# Side-chain swaps in an antibody Fv against a fungal NAD(P)-binding protein

The target, a fungal NAD(P)-binding protein or one domain of it: MASSIPVILCGRTEGIGAGVIEALKPEIEVIHFILTPEAGKNQIPALLKGDKNVLSDSGLGSKNYERTAEALLLGAGYSEEEIEEMREASKEVKGVPWLRPDTEKPAPPLGPEYGKALVARIKETMNGLAEKGEMGQDAVVWY

The starting antibody Fv: VH: QVQLVQSGAEVKKPGASVKVSCKAFGYTFTRSALHWVRQAPGQGLEWVGWILPYNGMINYAQKFQGRVTMTRDTSISTAYMELSRLRSDDTAVYYCARYDQGIFALDIWGQGTMVTVSS VL: DIQMTQSPSSVSASVGDRVTIACRASESVENVLNWYQQRPGKAPQLLIYAADKLQSGVPSRFSGSGSGTDFTLTINSLQPEDFATYYCQQTFYEPSTFGGGTKLEIK

Folding the sequences together gives this model.
Amino acid sequence: MASSIPVILCGRTEGIGAGVIEALKPEIEVIHFILTPEAGKNQIPALLKGDKNVLSDSGLGSKNYERTAEALLLGAGYSEEEIEEMREASKEVKGVPWLRPDTEKPAPPLGPEYGKALVARIKETMNGLAEKGEMGQDAVVWY
Amino acid sequence: QVQLVQSGAEVKKPGASVKVSCKAFGYTFTRSALHWVRQAPGQGLEWVGWILPYNGMINYAQKFQGRVTMTRDTSISTAYMELSRLRSDDTAVYYCARYDQGIFALDIWGQGTMVTVSS
Amino acid sequence: DIQMTQSPSSVSASVGDRVTIACRASESVENVLNWYQQRPGKAPQLLIYAADKLQSGVPSRFSGSGSGTDFTLTINSLQPEDFATYYCQQTFYEPSTFGGGTKLEIK
Repeated sequence: MASSIPVILCGRTEGIGAGVIEALKPEIEVIHFILTPEAGKNQIPALLKGDKNVLSDSGLGSKNYERTAEALLLGAGYSEEEIEEMREASKEVKGVPWLRPDTEKPAPPLGPEYGKALVARIKETMNGLAEKGEMGQDAVVWY
Repeated sequence: QVQLVQSGAEVKKPGASVKVSCKAFGYTFTRSALHWVRQAPGQGLEWVGWILPYNGMINYAQKFQGRVTMTRDTSISTAYMELSRLRSDDTAVYYCARYDQGIFALDIWGQGTMVTVSS
Repeated sequence: DIQMTQSPSSVSASVGDRVTIACRASESVENVLNWYQQRPGKAPQLLIYAADKLQSGVPSRFSGSGSGTDFTLTINSLQPEDFATYYCQQTFYEPSTFGGGTKLEIK
């Protein structure tokens, strides 16, 4: 197995987050999970700077802080304003892609099939970024 | 403007079938699941199931397995719910409702279709 | 299946009153809990999603709170148009389930 891609996952529910984390393996390692925009404003910049002492409000994620996240993955449920606030708080750190769900794409209701659809779309998008050499760029990318 | 418009009221005999339609306006029909929810007179809301018009994927409440069929015609942005082997306790208003995947809720509801099952 | 229990089943109140309606889930649904208003003879309308987020166009006198298993809907300063039946719904687990409803009547 080649090395996984370390990421931060933001999601409004831990139950969905846990399923997504497991299904992203082995290709993608979620090192840290964030529930709230307030936590994101504080924790994302610290994590991207390589701070190994960031406290998590969640038991989710590998917490392998020897790795620095190469992307952020966001679930649904964050407003444009909340996303802008989190990005503004991180504007002074080295950029990574921020993957947001494209709600113009079809998806089943919340449940097992929803999670599978999101994981497939995330992996496809991350593979595309890697192929284009765009993993080091500060950008919002839609999955 | 976004809306869901349902077919008119139906009166049926026990043992018959009914097919209720739900036509979508003002949004991309294929991307959002449509839920069907019923309400017996004087009673609460009861979930029947959903269909994702994009690919026809369905999920039915166990109570209705074997009696309900949900379909759609994407060329006319219309979903259908057919309930067979009707009994008197199937008398209810049947609603279609759009599921918004960004908020995980039923944000747009049709006006409802009264189905009366009587001898 | 997740049972959703609403209380009270009915409440009488006057214009201007504050009313609180409770909804309890038989297992945690985290914050994936919605509230609907149904006026007599009308389809339900979404009021609140994600336990505490107001749907566009919903007056600020409505608020939701709670997480896990215990949720409340609060209506501050009741208006005449608020006399309706209110339903909670969880969409976290399939099958999605509704509470039994709370009818809010004019005192």

The site centers on a proline-rich target loop, Thr103 to Leu110, which offers nonpolar rings and exposed backbone to the heavy chain. The light chain mainly meets a second patch around target Thr13. Residues are numbered sequentially along each chain, rather than by an antibody scheme. All structures here are computer models, and every effect on binding is predicted from them, not measured.

## Heavy leucine 52 to phenylalanine

Heavy Leu52, in CDR-H2, rests against target Ala107 and Pro108. The swap to phenylalanine is predicted to hurt binding severely, and the starting design remains the current lead. The variant has no reliable pose, but a rigid ring may fit poorly where the smaller leucine meets the loop.

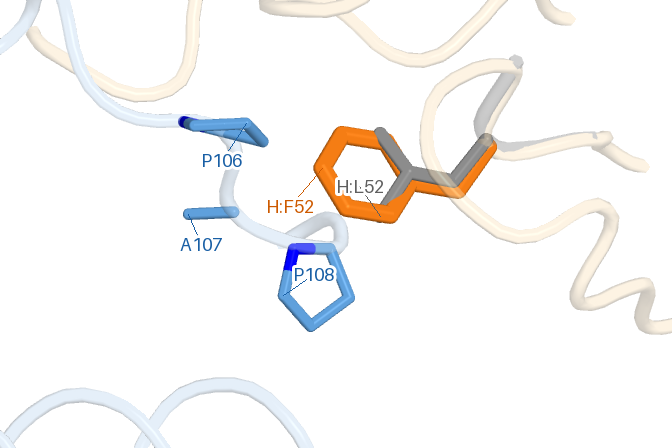
Heavy leucine 52 to phenylalanine, overlaid on the earlier pose, with the old side chain gray, the new one orange and target Pro106, Ala107 and Pro108 blue. The close-ups each come from a single predicted structure, whose polar contacts are dashed; a bond that most other predictions lack is treated as absent in the text.

## Heavy glycine 102 to arginine and light glutamate 94 to valine

Heavy Gly102, in CDR-H3, only grazes target Ala76, Gly77 and Thr103, as light Glu94, in CDR-L3, does target Leu110 and Pro112. Once arginine and valine replace them, the predicted interaction is strengthened, and this variant becomes the current lead.

The arginine lies against target Thr103, while the valine stays peripheral. Heavy Phe104 loses touch with target Tyr114, and light Asn31 loses its hydrogen bond to the target Arg12 backbone. The arginine may fill space that glycine leaves empty, though either swap could supply the gain.

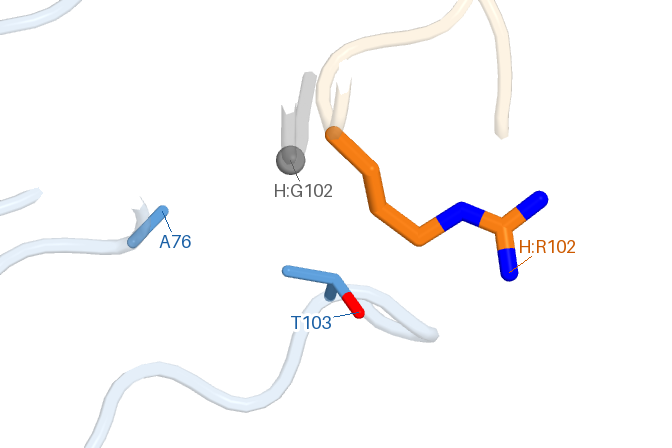
Heavy glycine 102 to arginine, beside target Ala76 and Thr103.

## Heavy tryptophan 50 to valine

Heavy Trp50, in CDR-H2, covers target Pro108 and Pro109. For predicted binding, the swap to valine is highly detrimental and is not kept. No dependable pose emerges. Aromatic faces pair well with proline rings, and valine is probably too small to replace that surface.

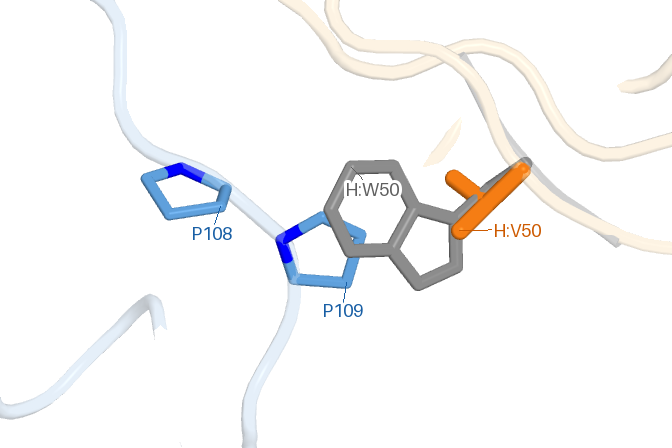
Heavy tryptophan 50 to valine, overlaid on the earlier pose beside target Pro108 and Pro109.

## Heavy tyrosine 99 to phenylalanine and light phenylalanine 92 to arginine

Heavy Tyr99, in CDR-H3, touches target Pro109 and hydrogen-bonds to the Leu110 backbone. Light Phe92, in CDR-L3, contacts target Thr13 and Ile16. Swapping them for phenylalanine and arginine greatly weakens modelled binding, so the current lead stands.

The variant cannot be placed with confidence. One swap removes a bonding hydroxyl and the other brings charge to a partly nonpolar patch, so either could be costly.

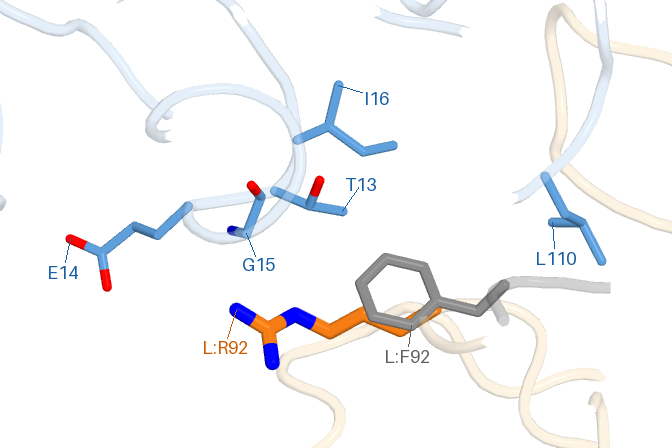
Light phenylalanine 92 to arginine, near target Thr13, Ile16 and Leu110.

## Light phenylalanine 92 to leucine

Here light Phe92, against target Thr13 and Ile16, changes alone. With leucine in place, the computed interaction is stronger, and the swap joins the current lead. Leucine keeps the contact with target Thr13 and gives up Ile16. The contacts alone do not explain the gain, although a smaller nonpolar side chain may settle more easily here.

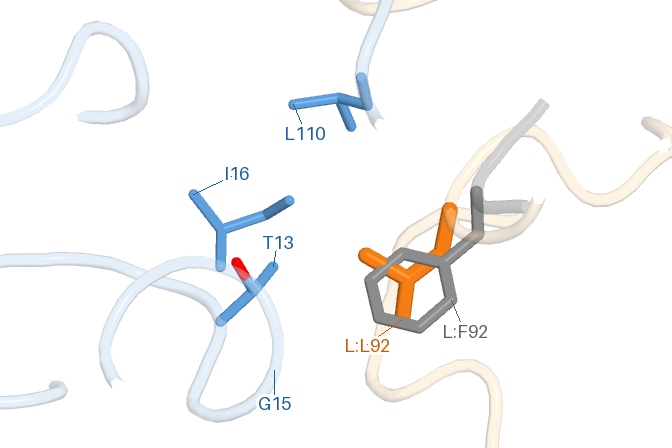
Light phenylalanine 92 to leucine, with target Thr13, Gly15, Ile16 and Leu110.

## Heavy tryptophan 50 to valine, alongside light Leu92

Heavy Trp50 still lies over target Pro108 and Pro109 in the current lead. In this setting, valine is again predicted to be strongly detrimental and is discarded. The pose is once more unresolved, supporting the inference that these prolines need a broad partner.

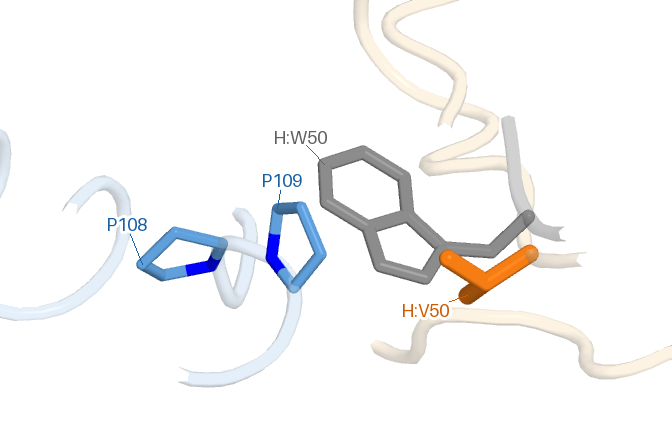
Heavy tryptophan 50 to valine, at target Pro108 and Pro109.

## Heavy arginine 102 to glutamine

Heavy Arg102 leans on target Thr103. The swap to glutamine neither helps nor hurts predicted binding appreciably, and arginine stays. Glutamine hydrogen-bonds to the backbone of target Gly77 and Tyr78, while heavy Gln101 loses a bond to the target Thr103 backbone. The changes may offset each other, and positive charge appears dispensable here.

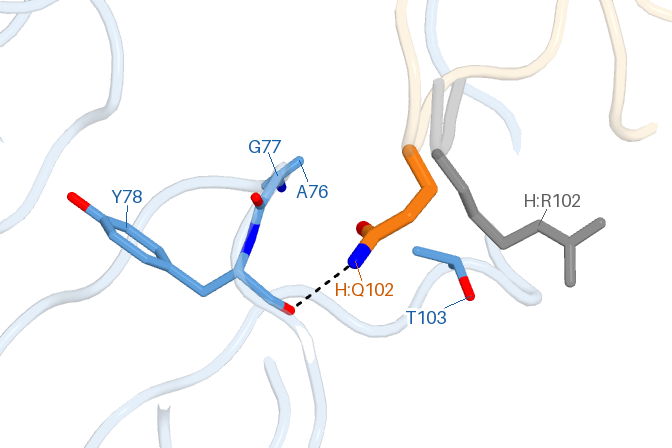
Heavy arginine 102 to glutamine, among target Ala76, Gly77, Tyr78 and Thr103.

## Heavy methionine 57 to arginine and heavy phenylalanine 104 to methionine

Heavy Met57, in CDR-H2, touches target Pro108 and Glu113, and heavy Phe104, in CDR-H3, meets target Leu110. Once they become arginine and methionine, the modelled interaction is badly undermined. Neither swap is kept.

The arginine forms a salt bridge with target Glu113, and the new methionine still reaches target Leu110. An exposed ion pair may not repay the loss of proline packing and an aromatic ring, but the two effects cannot be separated.

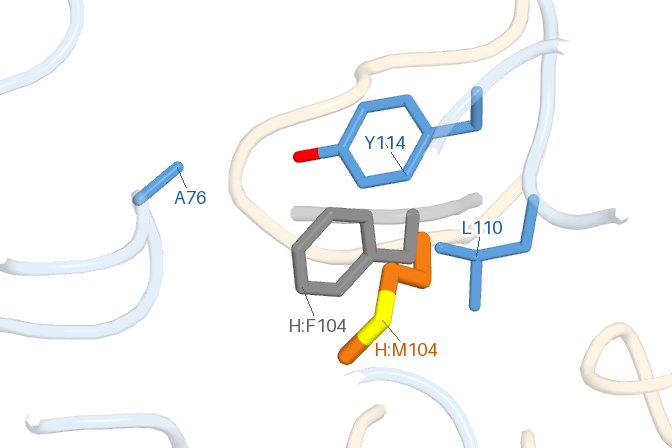
Heavy phenylalanine 104 to methionine, near target Ala76, Leu110 and Tyr114.

## Heavy arginine 31 to tyrosine and heavy leucine 52 to tyrosine

Heavy Arg31, in CDR-H1, packs against target Glu104 and forms a salt bridge with it, while heavy Leu52 touches target Ala107 and Pro108. As far as predicted binding goes, tyrosine at both positions is very detrimental, and the current lead is unchanged.

Both rings reach target Pro106. Heavy Tyr52 also keeps leucine's contacts and bonds to the target Ala107 backbone. However, the salt bridge disappears and, among other shifts, heavy Trp50 leaves target Pro108. As with phenylalanine, a ring at heavy position 52 may disturb the surrounding fit.

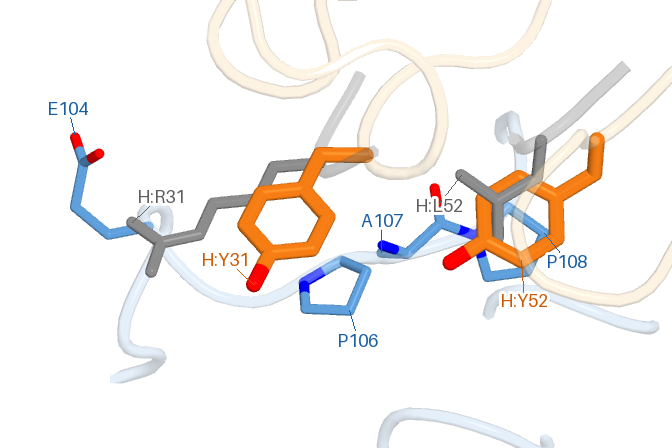
Heavy leucine 52 and arginine 31 to tyrosine, along target Glu104, Pro106, Ala107 and Pro108.

## Heavy arginine 31 to leucine and light asparagine 31 to threonine

Heavy Arg31 pairs with target Glu104, while light Asn31, in CDR-L1, only brushes target Arg12 and Thr13. Swapping them for leucine and threonine helps predicted binding, and both enter the current lead.

Leucine lies along target Glu104 and Lys105, and threonine scarcely reaches target Arg12. The salt bridge is lost, as is the bond from heavy Gln101 to the target Thr103 backbone. Charged residues have nonpolar stems that leucine may exploit, although the threonine could also contribute.

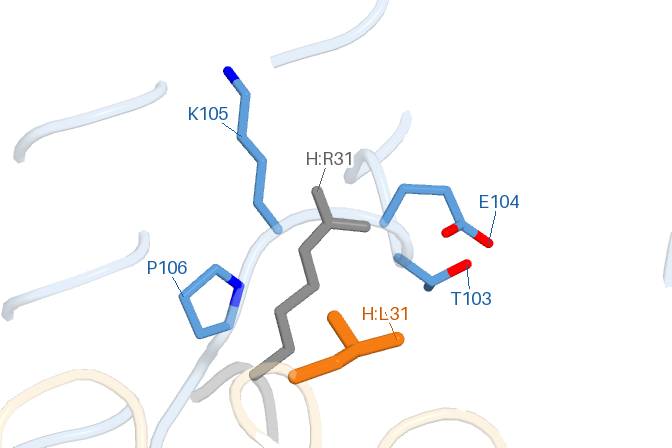
Heavy arginine 31 to leucine, beside target Thr103 through Pro106.

## Heavy glutamine 101 to aspartate and light lysine 53 to tryptophan

Heavy Gln101, in CDR-H3, contacts target Thr103 and bonds to the Lys105 backbone. Light Lys53, in CDR-L2, sits near the like-charged target Arg12. With aspartate and tryptophan installed, the computed interaction is sharply weakened, and both are dropped.

Neither new residue makes more than glancing contact, and heavy Leu31 loses target Lys105. Aspartate's shorter side chain cannot donate a hydrogen bond, which may outweigh any relief of repulsion on the light chain.

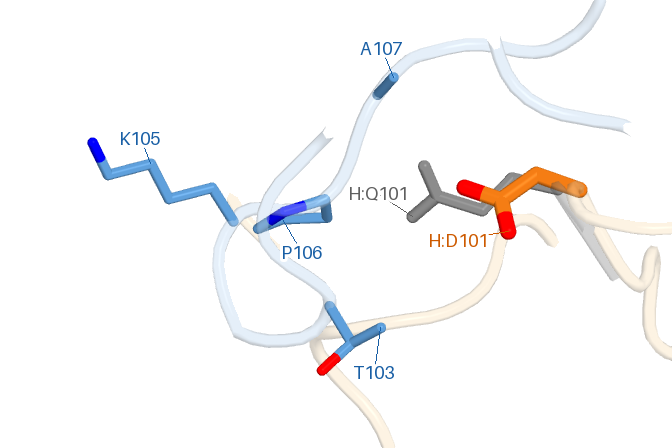
Heavy glutamine 101 to aspartate, with target Thr103, Lys105, Pro106 and Ala107.

## Light leucine 92 to phenylalanine

Light Leu92 rests on target Thr13. Restoring phenylalanine is detrimental to predicted binding, so leucine stays. The ring also touches target Thr13, but heavy Met57 loses target Pro108 and heavy Phe104 loses target Gly77. Extra bulk here may shift how the whole Fv sits.

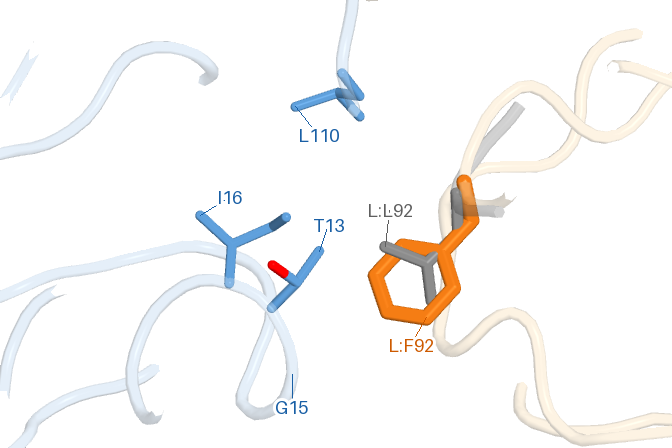
Light leucine 92 to phenylalanine, near target Thr13, Gly15, Ile16 and Leu110.

## Heavy arginine 102 to isoleucine

In the current lead, heavy Arg102 both packs against and hydrogen-bonds to target Thr103, and its backbone bonds to that of target Gly77. The swap to isoleucine hurts modelled binding and is not adopted.

The packing and backbone bond survive, but the bond to target Thr103 goes, and heavy Gln101 loses its packing there too. Since glutamine is tolerated, this position seems to prefer a flexible, polar side chain.

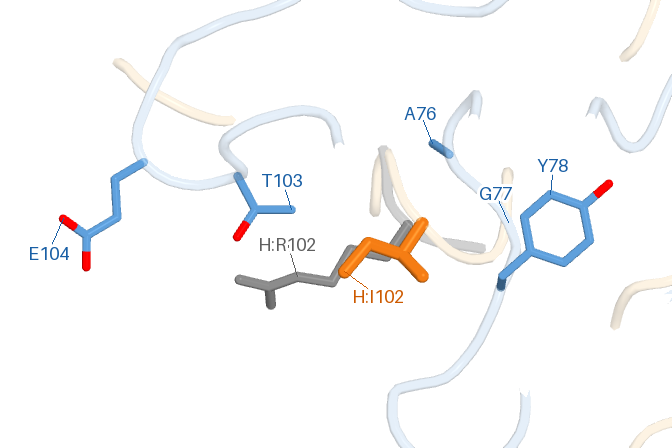
Heavy arginine 102 to isoleucine, with target Gly77, Thr103 and their neighbors.

## Heavy tyrosine 99 to phenylalanine

Heavy Tyr99 meets target Pro109 and bonds to the Leu110 backbone. Once phenylalanine replaces it, the predicted interaction is undermined, so tyrosine is retained. The ring still touches the proline, but the bond is gone, and heavy Phe104 loses target Ala76 and Gly77. This swap isolates the hydroxyl, which probably helps position CDR-H3.

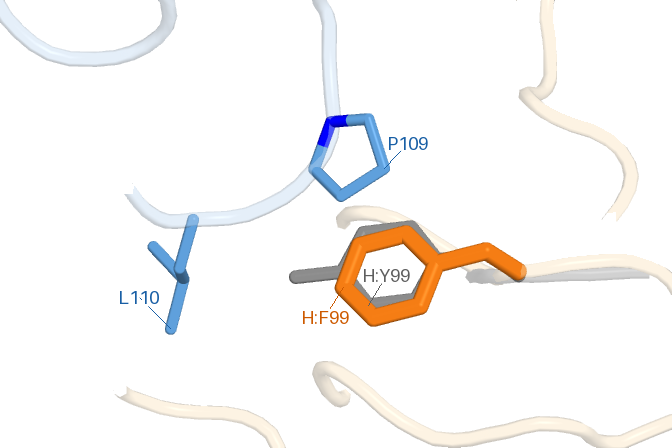
Heavy tyrosine 99 to phenylalanine, at target Pro109 and Leu110.

## Heavy leucine 31 to histidine and heavy phenylalanine 104 to glycine

Heavy Leu31 contacts target Glu104 and Lys105, while heavy Phe104 spans target Ala76, Gly77 and Leu110. Histidine and glycine in their place are detrimental to computed binding, and the current lead holds.

Histidine shifts to target Lys105 and Pro106, and glycine makes no lasting contact. Heavy His35 and Gln101 gain contacts with the target loop. Losing the ring is a plausible cost, though this variant does not isolate it.

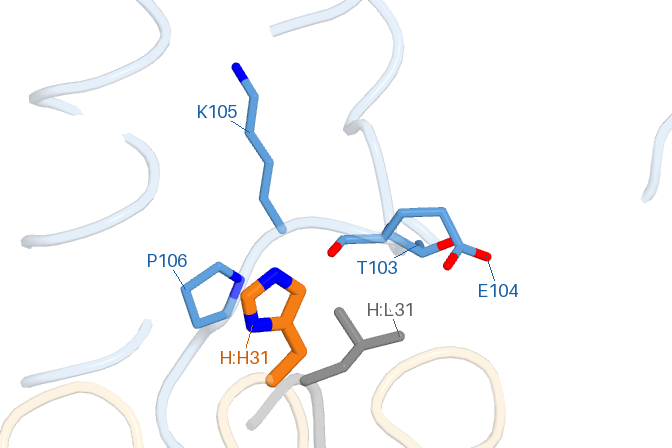
Heavy leucine 31 to histidine, beside target Thr103 through Pro106.

## Heavy tyrosine 99 to phenylalanine and heavy arginine 102 to histidine

Heavy Tyr99 hydrogen-bonds to target Leu110, and heavy Arg102 to target Gly77 and Thr103. Swapping them for phenylalanine and histidine is predicted to hurt binding greatly, and neither is carried forward.

Phenylalanine touches target Pro109 and Leu110 without a hydrogen bond, and histidine keeps only the backbone bond to target Gly77. Heavy Gln101 also loses its hold on target Thr103 and Lys105. The drop exceeds that from phenylalanine alone, suggesting that histidine further loosens this polar network.

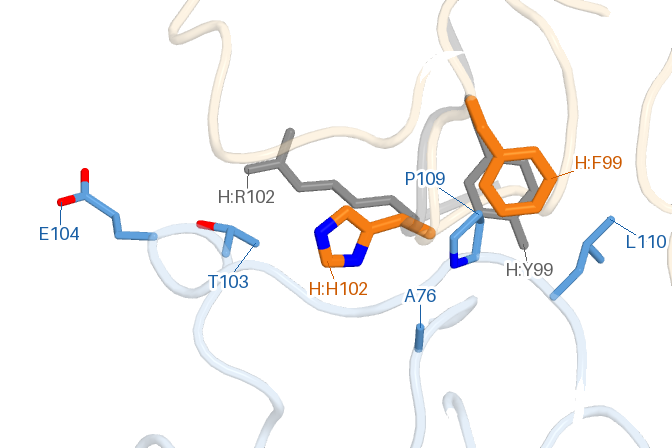
Heavy arginine 102 to histidine and tyrosine 99 to phenylalanine, near target Thr103, Pro109 and Leu110.

## Heavy leucine 31 to aspartate and light threonine 91 to alanine

Heavy Leu31 lies against target Glu104 and Lys105, and light Thr91, in CDR-L3, skims target Leu110. Once aspartate and alanine are introduced, the modelled interaction weakens, and the variant is set aside.

Both new residues make only faint contact, although heavy Gln101 regains its bond to the target Thr103 backbone. Aspartate gives up leucine's packing and may be repelled by target Glu104, but the alanine could share the cost.

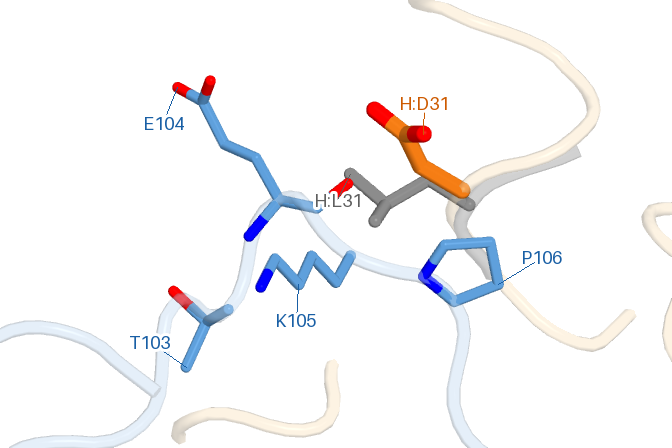
Heavy leucine 31 to aspartate, beside target Thr103 through Pro106.

## The resulting design and what the target favors

The best design overall carries heavy Leu31 and Arg102 with light Thr31, Leu92 and Val94. Its interface is confidently modelled, and it is predicted to bind far better than the starting Fv.

Its sequence: VH: QVQLVQSGAEVKKPGASVKVSCKAFGYTFTLSALHWVRQAPGQGLEWVGWILPYNGMINYAQKFQGRVTMTRDTSISTAYMELSRLRSDDTAVYYCARYDQRIFALDIWGQGTMVTVSS VL: DIQMTQSPSSVSASVGDRVTIACRASESVETVLNWYQQRPGKAPQLLIYAADKLQSGVPSRFSGSGSGTDFTLTINSLQPEDFATYYCQQTLYVPSTFGGGTKLEIK

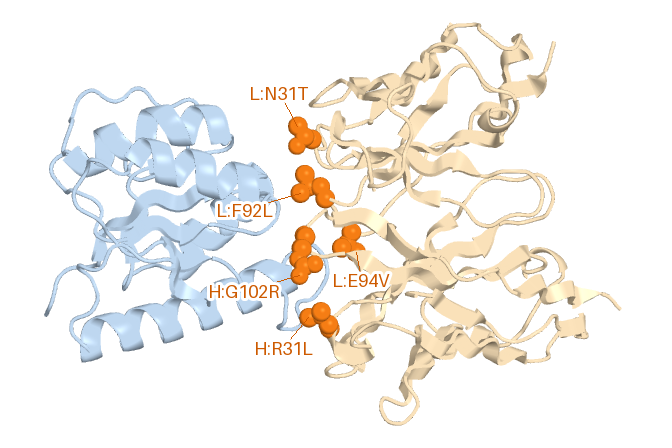
The whole final complex, with the target pale blue, the binder pale orange and the side chains that differ from the start as orange spheres.

The predictions favor a binder that covers the target's proline-rich loop with well-fitted nonpolar groups and hydrogen-bonds to its backbone. Heavy Trp50 supplies a broad aromatic face, Leu52 a compact aliphatic neighbor, and Tyr99 both a ring and a hydroxyl. Heavy position 102 suits a flexible polar residue, arginine or glutamine, and light position 92 prefers leucine to phenylalanine. With less certainty, because the evidence comes from paired swaps, the models also favor leucine at heavy position 31 and keeping heavy Met57, Gln101 and Phe104.

The predictions argue against shrinking heavy Trp50, putting a ring at heavy position 52, or stripping hydrogen-bonding groups from CDR-H3. They also give no support to trading established packing on the target's prolines for a new salt bridge or hydrogen bond.